# Mutating a minibinder against a GNAT acetyltransferase

A lysine on one of the target's helices, paired with aspartates from the starting binder, is the landmark of this site. The target is a GNAT-family acetyltransferase from Eubacteriales, possibly a single domain of it, and the binder is a helical miniprotein of 86 residues. Every structure and outcome here is computed, and none is measured.

Target sequence: MITYEYRLPHDINSFRRSVGWYELSPRQLNCALKSSVFAITALDGEKEVGSARVVGDGGYQFFISDVIVRPEYQGQGIGREMLSRLMDKALSVADEGETIMINLMAAKDKEPFYEKLGFMRRPNDERGCGMTRFLKK

Starting binder: GLEGLSPEQKAKLQAAKDKSNYKGPLPEIQERQDAAYARFERKMRNALKKGASEEKKERILQNYVDDVKDLFANGEIAVAHYLASQ

Predicted complex (target, then binder):
């Protein structure tokens, strides 16, 4: 039975390593932990098997980051459930009549997964593509 | 302004407020708890002014109760990482 808790996982880098992503430094981890306005962790018993977090200004602009389900747990709807719950949590901060904006950068070939959750693809007739630059000091 | 809540609702609110107090090293955690209360108060005052149903009032209150719990759980993770990095 998979359960969900609204919190960060105990080890963000363990999740990142599980899908081949580079690790964050200890300082960057502290920043992520302080700046994430919402988070969700999926659990199988006590084992943390999925994670996602949201950064943003707490009111309008939100960015979903580190959406990871451990490889052996993929394909079971865990990612969909985490994101659905996380979007509901973000919307809960809004007052009547307000709109919030939720952005993310989809991993390659995961665009259909996010589209089924209601995310709009870019580019389109009104909006350009997402842009990323990695800078190393 | 929250006189429209029942005695049971007021007790539930007070219990959540008592649990929301944070005394650790990361002030951001208390700031988030304070923001959650401010949001609850704003939504409940508006609901009371509009004569909201008991069901709606209970839902607003339960959302705050849940927010307090979630913020505390997340705060413990952040504190653990902060202390480990000192």
């Amino acid at each position: 039975m998979i359960t969900y808790e609204y919190r960060l996982p105990h080890d963000i880098n363990s999740f990142r390593r599980s899908v081949g992503w580079y690790e964050l430094s200890p300082r960057q981890l502290n920043c992520a932990l302080k700046s994430s306005v919402f988070a969700i962790t999926a659990l199988d018993g006590e084992k943390e098997v999925g994670s996602a977090r949201v950064v943003g200004d707490g009111g309008y602009q939100f960015f979903i980051s580190d959406v990871i389900v451990r490889p052996e747990y993929q394909g079971q709807g865990i990612g969909r459930e985490m994101l659905s719950r996380l979007m509901d949590k973000a919307l809960s901060v809004a007052d009547e009549g307000e709109t919030i904006m939720i952005n993310l950068m989809a991993a390659k070939d995961k665009e259909p997964f996010y589209e089924k959750l209601g995310f709009m693809r870019r580019p389109n007739d009104e909006r350009g593509c997402g842009m990323t630059r990695f800078l190393k000091k | 302004g929250l006189e429209g809540l029942s005695p049971e609702q007021k007790a539930k609110l007070q219990a959540a407020k008592d649990k929301s107090n944070y005394k650790g090293p990361l002030p951001e955690i208390q700031e988030r708890q304070d923001a959650a209360y401010a949001r609850f108060e704003r939504k409940m005052r508006n609901a009371l002014k509009k004569g909201a149903s008991e069901e709606k009032k209970e839902r607003i209150l339960q959302n705050y109760v849940d927010d307090v719990k979630d913020l505390f759980a997340n705060g413990e993770i952040a504190v653990a990482h902060y202390l480990a990095s000192q």

On binder helix 3, Asp67 and Asp70 pair with that lysine, target Lys89, while Asn74, Ile77 and His81 follow the target loop from Arg7 to His10. Binder helix 2 reaches from target Lys34 to target Asp95. Each trial is made from, and compared with, the best design so far, called the parent sequence.

## Trial 1

The helix 3 mutation p.Leu83Glu is predicted to be harmless but brings no gain. Neither side chain keeps a steady contact with the target, which probably explains why the new charge is tolerated. The starting design remains the parent sequence.

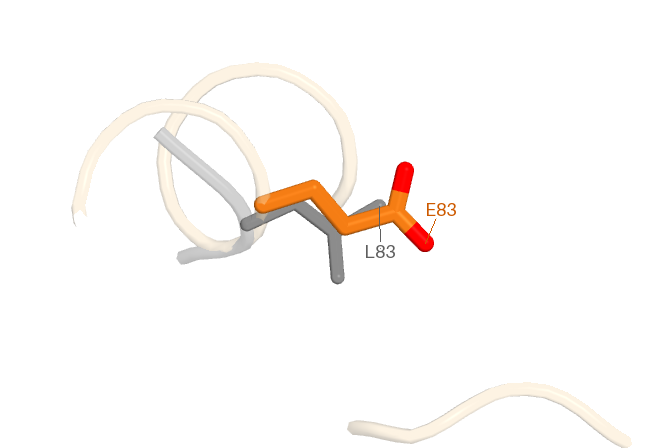
The site of p.Leu83Glu, with the old side chain gray and the new one orange; target residues, blue in close-ups, are too distant to appear. Each close-up shows one of several predicted models, with close polar atoms joined by dashes; only those that persist from model to model count as bonds in the text.

## Trial 2

Together, p.Tyr22Phe + p.Arg32Gln + p.Asp70Glu + p.Glu76Ala give a predicted loss and are dropped. The variant cannot be placed reliably on the target. In the parent sequence, Arg32 hydrogen-bonds to the backbone of target Lys34 and Ser36, and Asp70 lies against target Tyr6 while pairing with Lys89. A shorter, neutral glutamine or a longer glutamate could disturb these contacts. Binder positions 22 and 76 have no lasting contacts to lose.

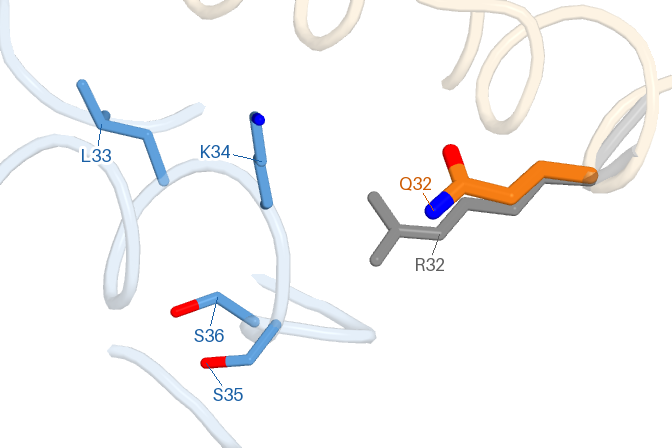
The p.Arg32Gln mutation, overlaid on the parent's pose beside target Leu33 to Ser36.

## Trial 3

On helix 2, p.Glu28Ser + p.Arg42Leu is predicted to destabilize the complex and is not kept. No dependable binding arrangement emerges. Binder Glu28 only grazes target Lys34, whereas binder Arg42 forms a salt bridge with target Asp95. Leucine cannot supply that charge, a plausible cause that this pair of mutations does not isolate.

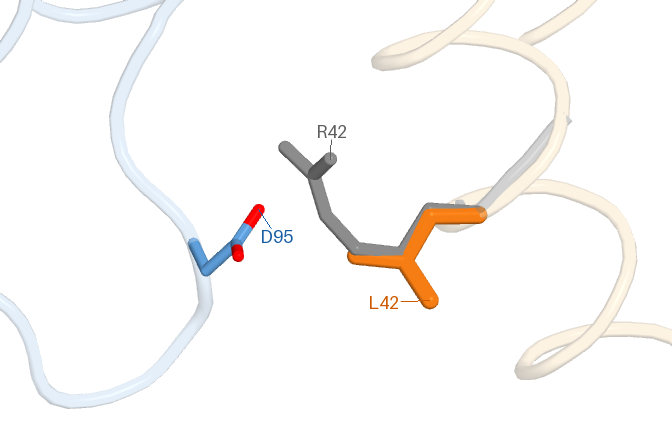
The p.Arg42Leu mutation near target Asp95, superimposed on the parent's pose.

## Trial 4

The set p.Arg32Glu + p.Ile77Phe + p.Ala78Asn + p.His81Val is predicted to be harmful, so the parent sequence stays. The variant's placement is uncertain. Binder Arg32 and His81 originally hydrogen-bond to the target backbone, the latter at His10. Glutamate reverses arginine's charge and valine has no polar side chain, so either may contribute, as may the extra bulk at binder positions 77 and 78.

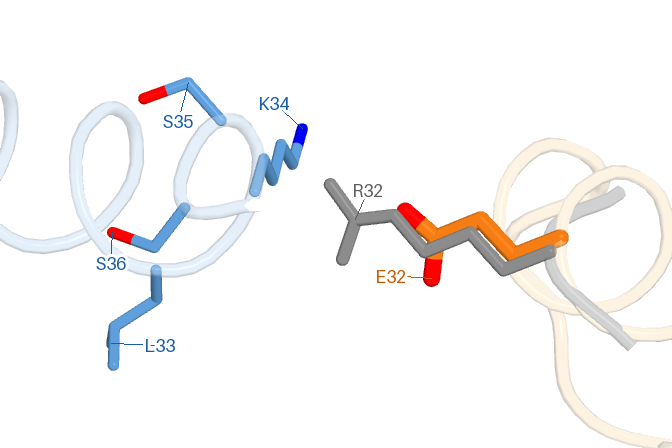
Target Leu33 to Ser36 with p.Arg32Glu, drawn in the parent's pose.

## Trial 5

With p.Glu28Gln + p.Asn74Arg + p.Ile77Pro + p.Tyr82Asp, the result is a predicted loss, and none is retained. Without a trustworthy model of the complex, the cause is conjecture. Proline may kink binder helix 3 where Ile77 rests on target Arg7 and His10, and arginine at 74 would bring positive charge near target Arg7. Binder Glu28 and Tyr82 make only glancing contact beforehand.

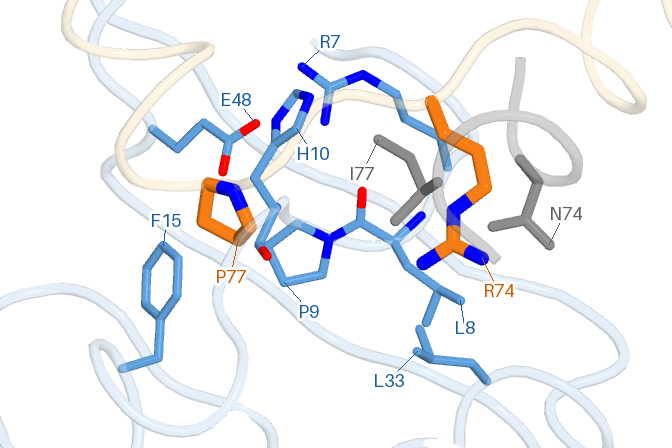
The p.Asn74Arg + p.Ile77Pro mutations, overlaid on the parent's pose near target Arg7 to His10 and Leu33.

## Trial 6

The pair p.Arg39Tyr + p.Ala73Gly is predicted to destabilize the complex and is set aside. How the variant would sit is unresolved. Binder Arg39, on helix 2, leans on target Val93, where a rigid ring may fit less well. Binder Ala73 hardly reaches target Arg7, though glycine could loosen helix 3. The two effects cannot be separated here.

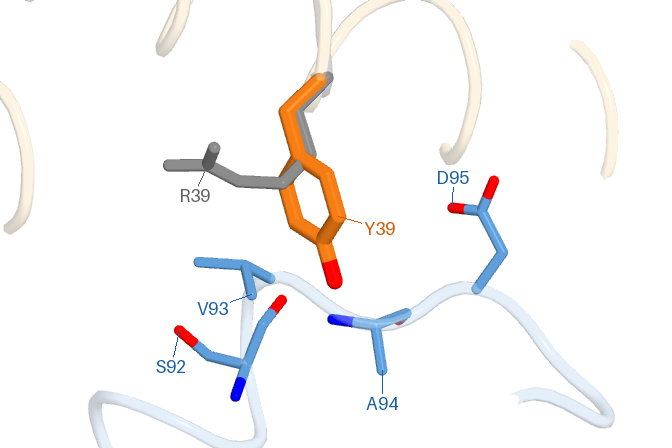
The p.Arg39Tyr mutation beside target Ser92 to Asp95, placed in the parent's pose.

## Trial 7

Combining p.Leu26Lys + p.Asn74Ser produces a predicted loss, leaving the parent sequence unchanged. The binder finds no convincing position. Its Asn74 normally touches target Arg7 and Leu8 and hydrogen-bonds to the Leu8 backbone, which serine may be too short to reach. The new lysine, in a binder loop near target Lys34, might also add repulsion.

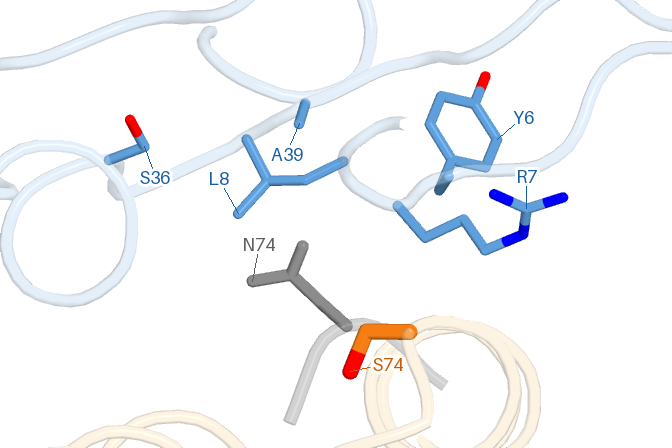
The p.Asn74Ser mutation in the parent's pose, among target Tyr6 to Leu8, Ser36 and Ala39.

## Trial 8

Alone, p.Asp70Leu is predicted to be harmful and is discarded. The modelled binding arrangement becomes unreliable. Leucine could in principle still rest on target Tyr6, but it cannot form a salt bridge with target Lys89. This suggests that the aspartate's charge matters at this point on helix 3.

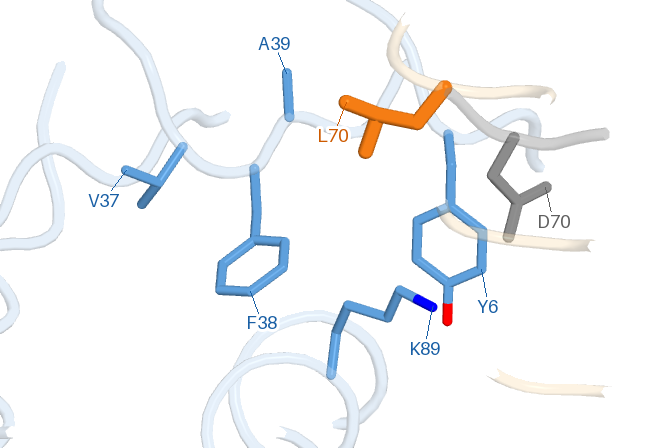
The p.Asp70Leu mutation with target Tyr6, Phe38 and Lys89.

## Trial 9

The mutation p.Ile77Leu is predicted to destabilize the complex, so isoleucine stays. Binder Ile77 lies against target Arg7 and His10, while the leucine variant has no well-defined placement. The two side chains are equal in size and similarly hydrophobic, so shape is the likely difference: isoleucine branches closer to the backbone.

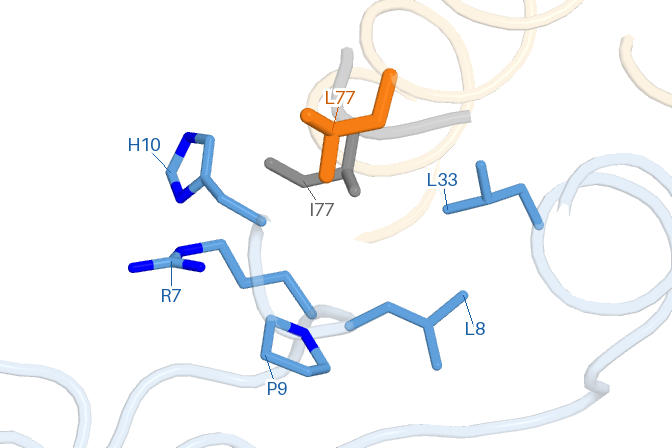
The p.Ile77Leu mutation beside target Arg7 to His10 and Leu33.

## Trial 10

The mutation p.Asn74Trp gives a large predicted gain and enters the parent sequence. Like asparagine, tryptophan touches target Arg7 and Leu8, but it also reaches Ser36 and the strand residues Phe38 and Ala39. Its hydrogen bond goes to the backbone of target Leu33 instead of Leu8. The indole appears to fill a hollow between loop and strand, burying a broad surface while still offering a hydrogen-bond donor.

Elsewhere, binder Glu28 settles against target Lys34, and binder Arg32 gains a bond to the target Leu33 backbone. The gain comes despite binder Lys43 losing its bonds to target Ser92 and Ala94, binder Arg42 losing its packing against target Asp95, and binder Arg39 approaching the like charge of target Lys89.

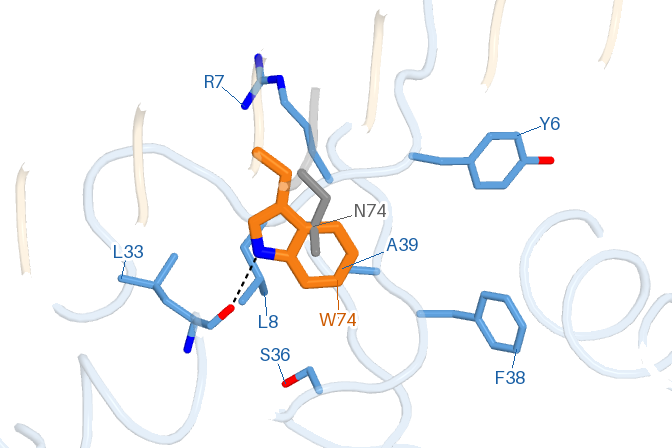
The p.Asn74Trp mutation among target Arg7, Leu8, Leu33, Ser36, Phe38 and Ala39.

## Trial 11

The set p.Glu28Tyr + p.Arg32Lys + p.Phe72Lys + p.Ile77Val is predicted to be helpful, and all four are carried forward. Binder Tyr28 covers target Leu33 as well as Lys34. Binder Lys32 keeps the backbone bonds to target Lys34 and Ser36, and binder Val77 stays on target His10, though both positions let go of Leu33. Binder position 72 remains out of contact.

Among other shifts, binder Lys43 regains its bond to target Ser92 and binder His81 reaches target Leu29. The tyrosine's broader surface may help, but no mutation can be credited alone.

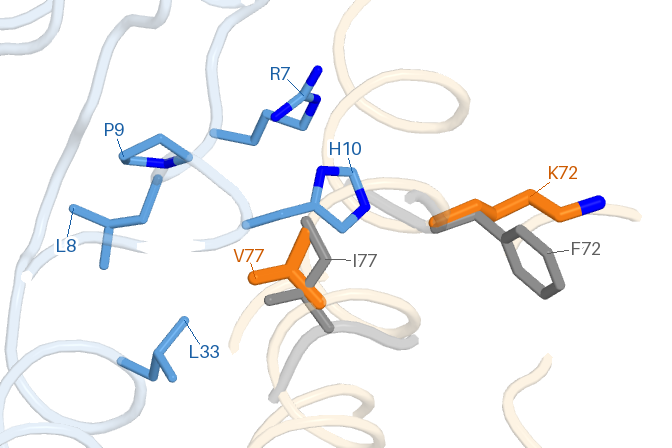
The p.Ile77Val + p.Phe72Lys mutations, with target Arg7 to His10 and Leu33.

## Trial 12

From p.Arg42Phe + p.Tyr82Arg comes a predicted loss, and neither is kept. Binder Phe42 still touches target Asp95 but lacks arginine's salt bridge to it and hydrogen bond to the target Val93 backbone. Binder position 82 gives up only a faint contact with target Asn30, so the missing polar contacts at 42 are the likelier cause.

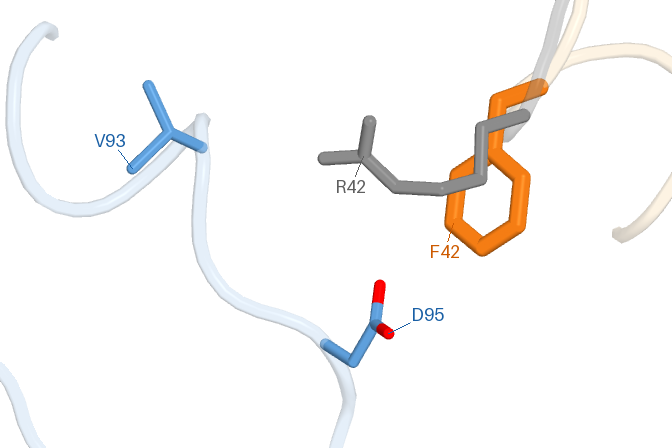
The p.Arg42Phe mutation next to target Val93 and Asp95.

## Trial 13

The pair p.Lys43Leu + p.Ala73Met is predicted to stabilize the complex and joins the parent sequence. Binder Leu43 gives up lysine's backbone bonds and merely brushes target Ser92 to Asp95. Binder Met73 reaches target Glu5, where alanine only skimmed Arg7. Meanwhile, binder Asn46 gains a hydrogen bond to target Asp95, binder Asp70 recovers its salt bridge with target Lys89, and binder Lys32 rests on target Lys34. The benefit may lie in this wider adjustment.

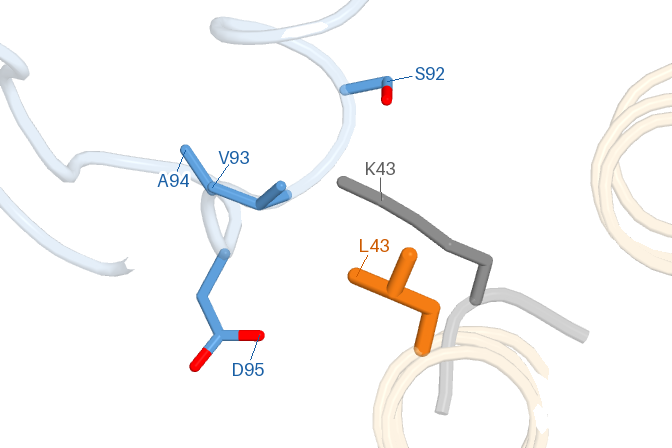
The p.Lys43Leu mutation alongside target Ser92 to Asp95.

## Trial 14

On helix 3, p.Asp67Pro brings a large predicted loss and is dropped. The binder can no longer be positioned with confidence. Proline removes a salt bridge to target Lys89 and lacks the backbone NH that a helix needs, so lost charge, distortion or both could be responsible.

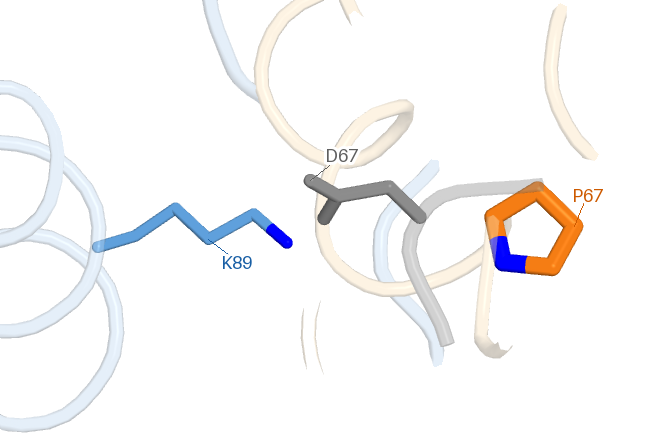
The p.Asp67Pro mutation near target Lys89, overlaid on the parent's pose.

## Trial 15

Together, p.Lys32Arg + p.Leu43Phe + p.Asp70Thr + p.Met73Val are predicted to be very harmful, and the parent sequence stands. Binder Arg32 bonds to the target backbone at Ser36 and Val37, leaving Lys34. Binder Phe43 lies across target Val93 to Asp95, while its neighbours Arg42 and Asn46 lose hydrogen bonds there. Binder Val73 touches target Arg7 instead of Glu5. Binder Thr70 retains target Tyr6 but loses the Lys89 salt bridge, a likely contributor given trial 8.

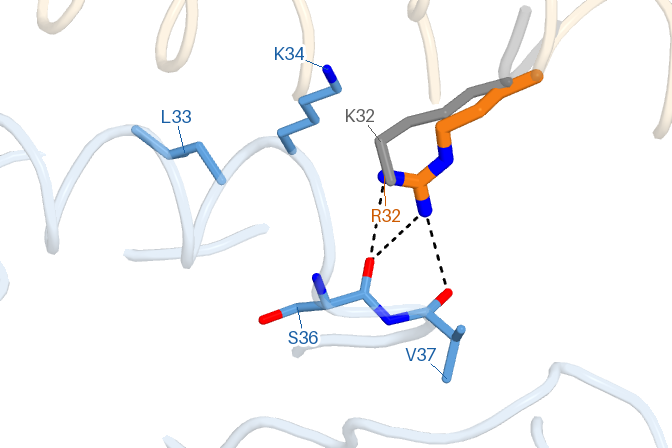
The p.Lys32Arg mutation with target Leu33, Lys34, Ser36 and Val37.

## Trial 16

The combination p.Leu43Ile + p.Ala78Phe + p.His81Val + p.Tyr82Arg is predicted to destabilize the complex greatly and is not adopted. It yields no credible binding geometry. In the parent sequence, His81 bonds to the target His10 backbone and nestles among target His10, Ile12, Leu29 and Leu33, a role valine is unlikely to fill. Binder Ala78 already touches target Leu33, so phenylalanine may crowd it.

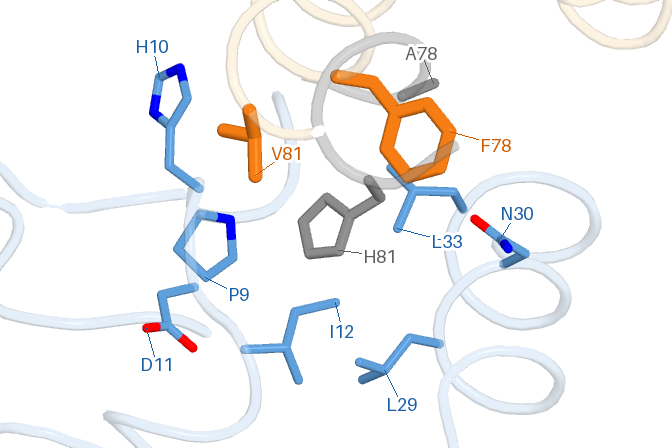
The p.His81Val + p.Ala78Phe mutations in the parent's pose, near target His10, Ile12, Leu29 and Leu33.

## Trial 17

By itself, p.Met73Gly is predicted to be harmless, with no clear gain, so methionine stays. Glycine leaves target Glu5 and only grazes Arg7. Binder Ala78, His81 and Ser85 also lose contacts with target Leu33, Ile12 and Asn30, respectively. The contacts do not explain the unchanged outcome, but Met73 appears dispensable.

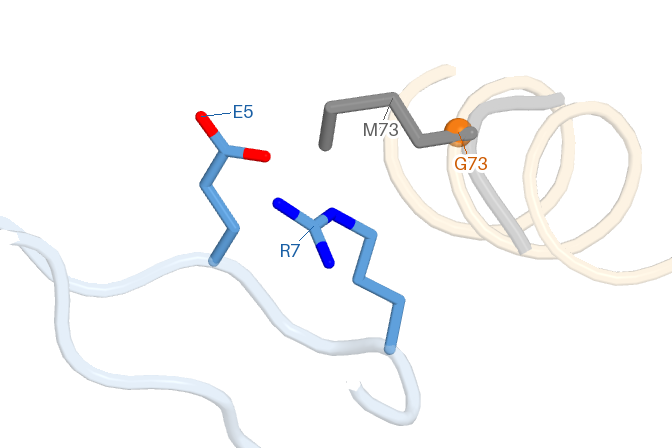
The p.Met73Gly mutation beside target Glu5 and Arg7.

## Trial 18

With p.Tyr28Trp + p.Glu54Asp + p.Met73Ser + p.Val77Ser there is a predicted loss, and the set is dropped. Binder Trp28 keeps tyrosine's contacts with target Leu33 and Lys34, and binder position 54 stays off the interface. Both serines scarcely reach the target, while binder Asn46 and Asp70 lose their polar links to target Asp95 and Lys89. Since position 73 tolerates glycine, losing the fit of Val77 against target Arg7 and His10 is a more plausible cause, though not isolated.

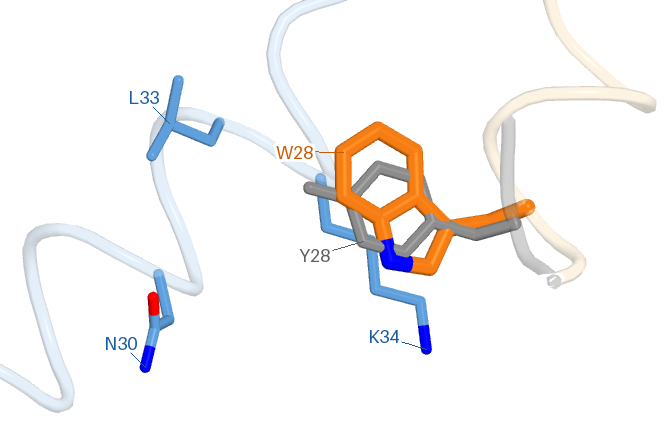
The p.Tyr28Trp mutation with target Asn30, Leu33 and Lys34.

## What this target wants

The best design is that of trial 13, a large predicted gain over the start, with a confidently modelled interface. It carries p.Glu28Tyr + p.Arg32Lys + p.Lys43Leu + p.Phe72Lys + p.Ala73Met + p.Asn74Trp + p.Ile77Val.

Final binder: GLEGLSPEQKAKLQAAKDKSNYKGPLPYIQEKQDAAYARFERLMRNALKKGASEEKKERILQNYVDDVKDLKMWGEVAVAHYLASQ

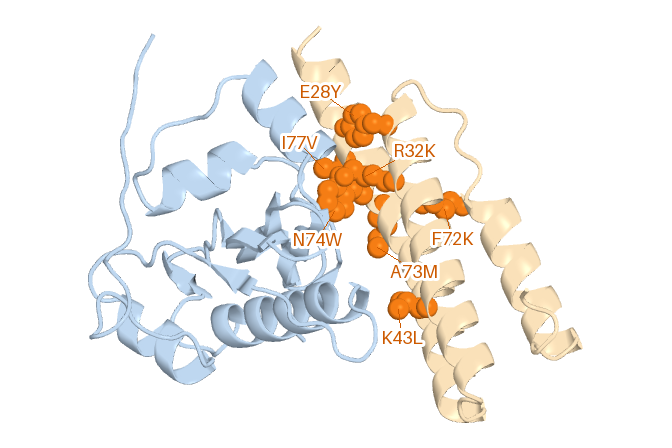
The whole final complex, with the target pale blue, the binder pale orange and side chains that differ from the start as orange spheres.

Above all, the predictions favor tryptophan at binder position 74, spanning the target's Arg7–Leu8 loop and Phe38–Ala39 strand. Single mutations also support aspartates at binder positions 67 and 70, facing target Lys89, although 67 is tested only against proline. At binder position 77, beside target His10, a β-branched hydrophobic residue such as isoleucine or valine appears to suit best.

Less certainly, because the evidence comes from combined mutations, the predictions favor a binder with histidine at 81, a small residue at 78, tyrosine at 28, a positively charged hydrogen-bond donor at 32, and arginine at 42 opposite target Asp95. Binder positions 73 and 83 look tolerant. The predictions argue against proline in helix 3, against removing the charges that meet target Lys89 and Asp95, and against treating leucine as a safe substitute at binder position 77.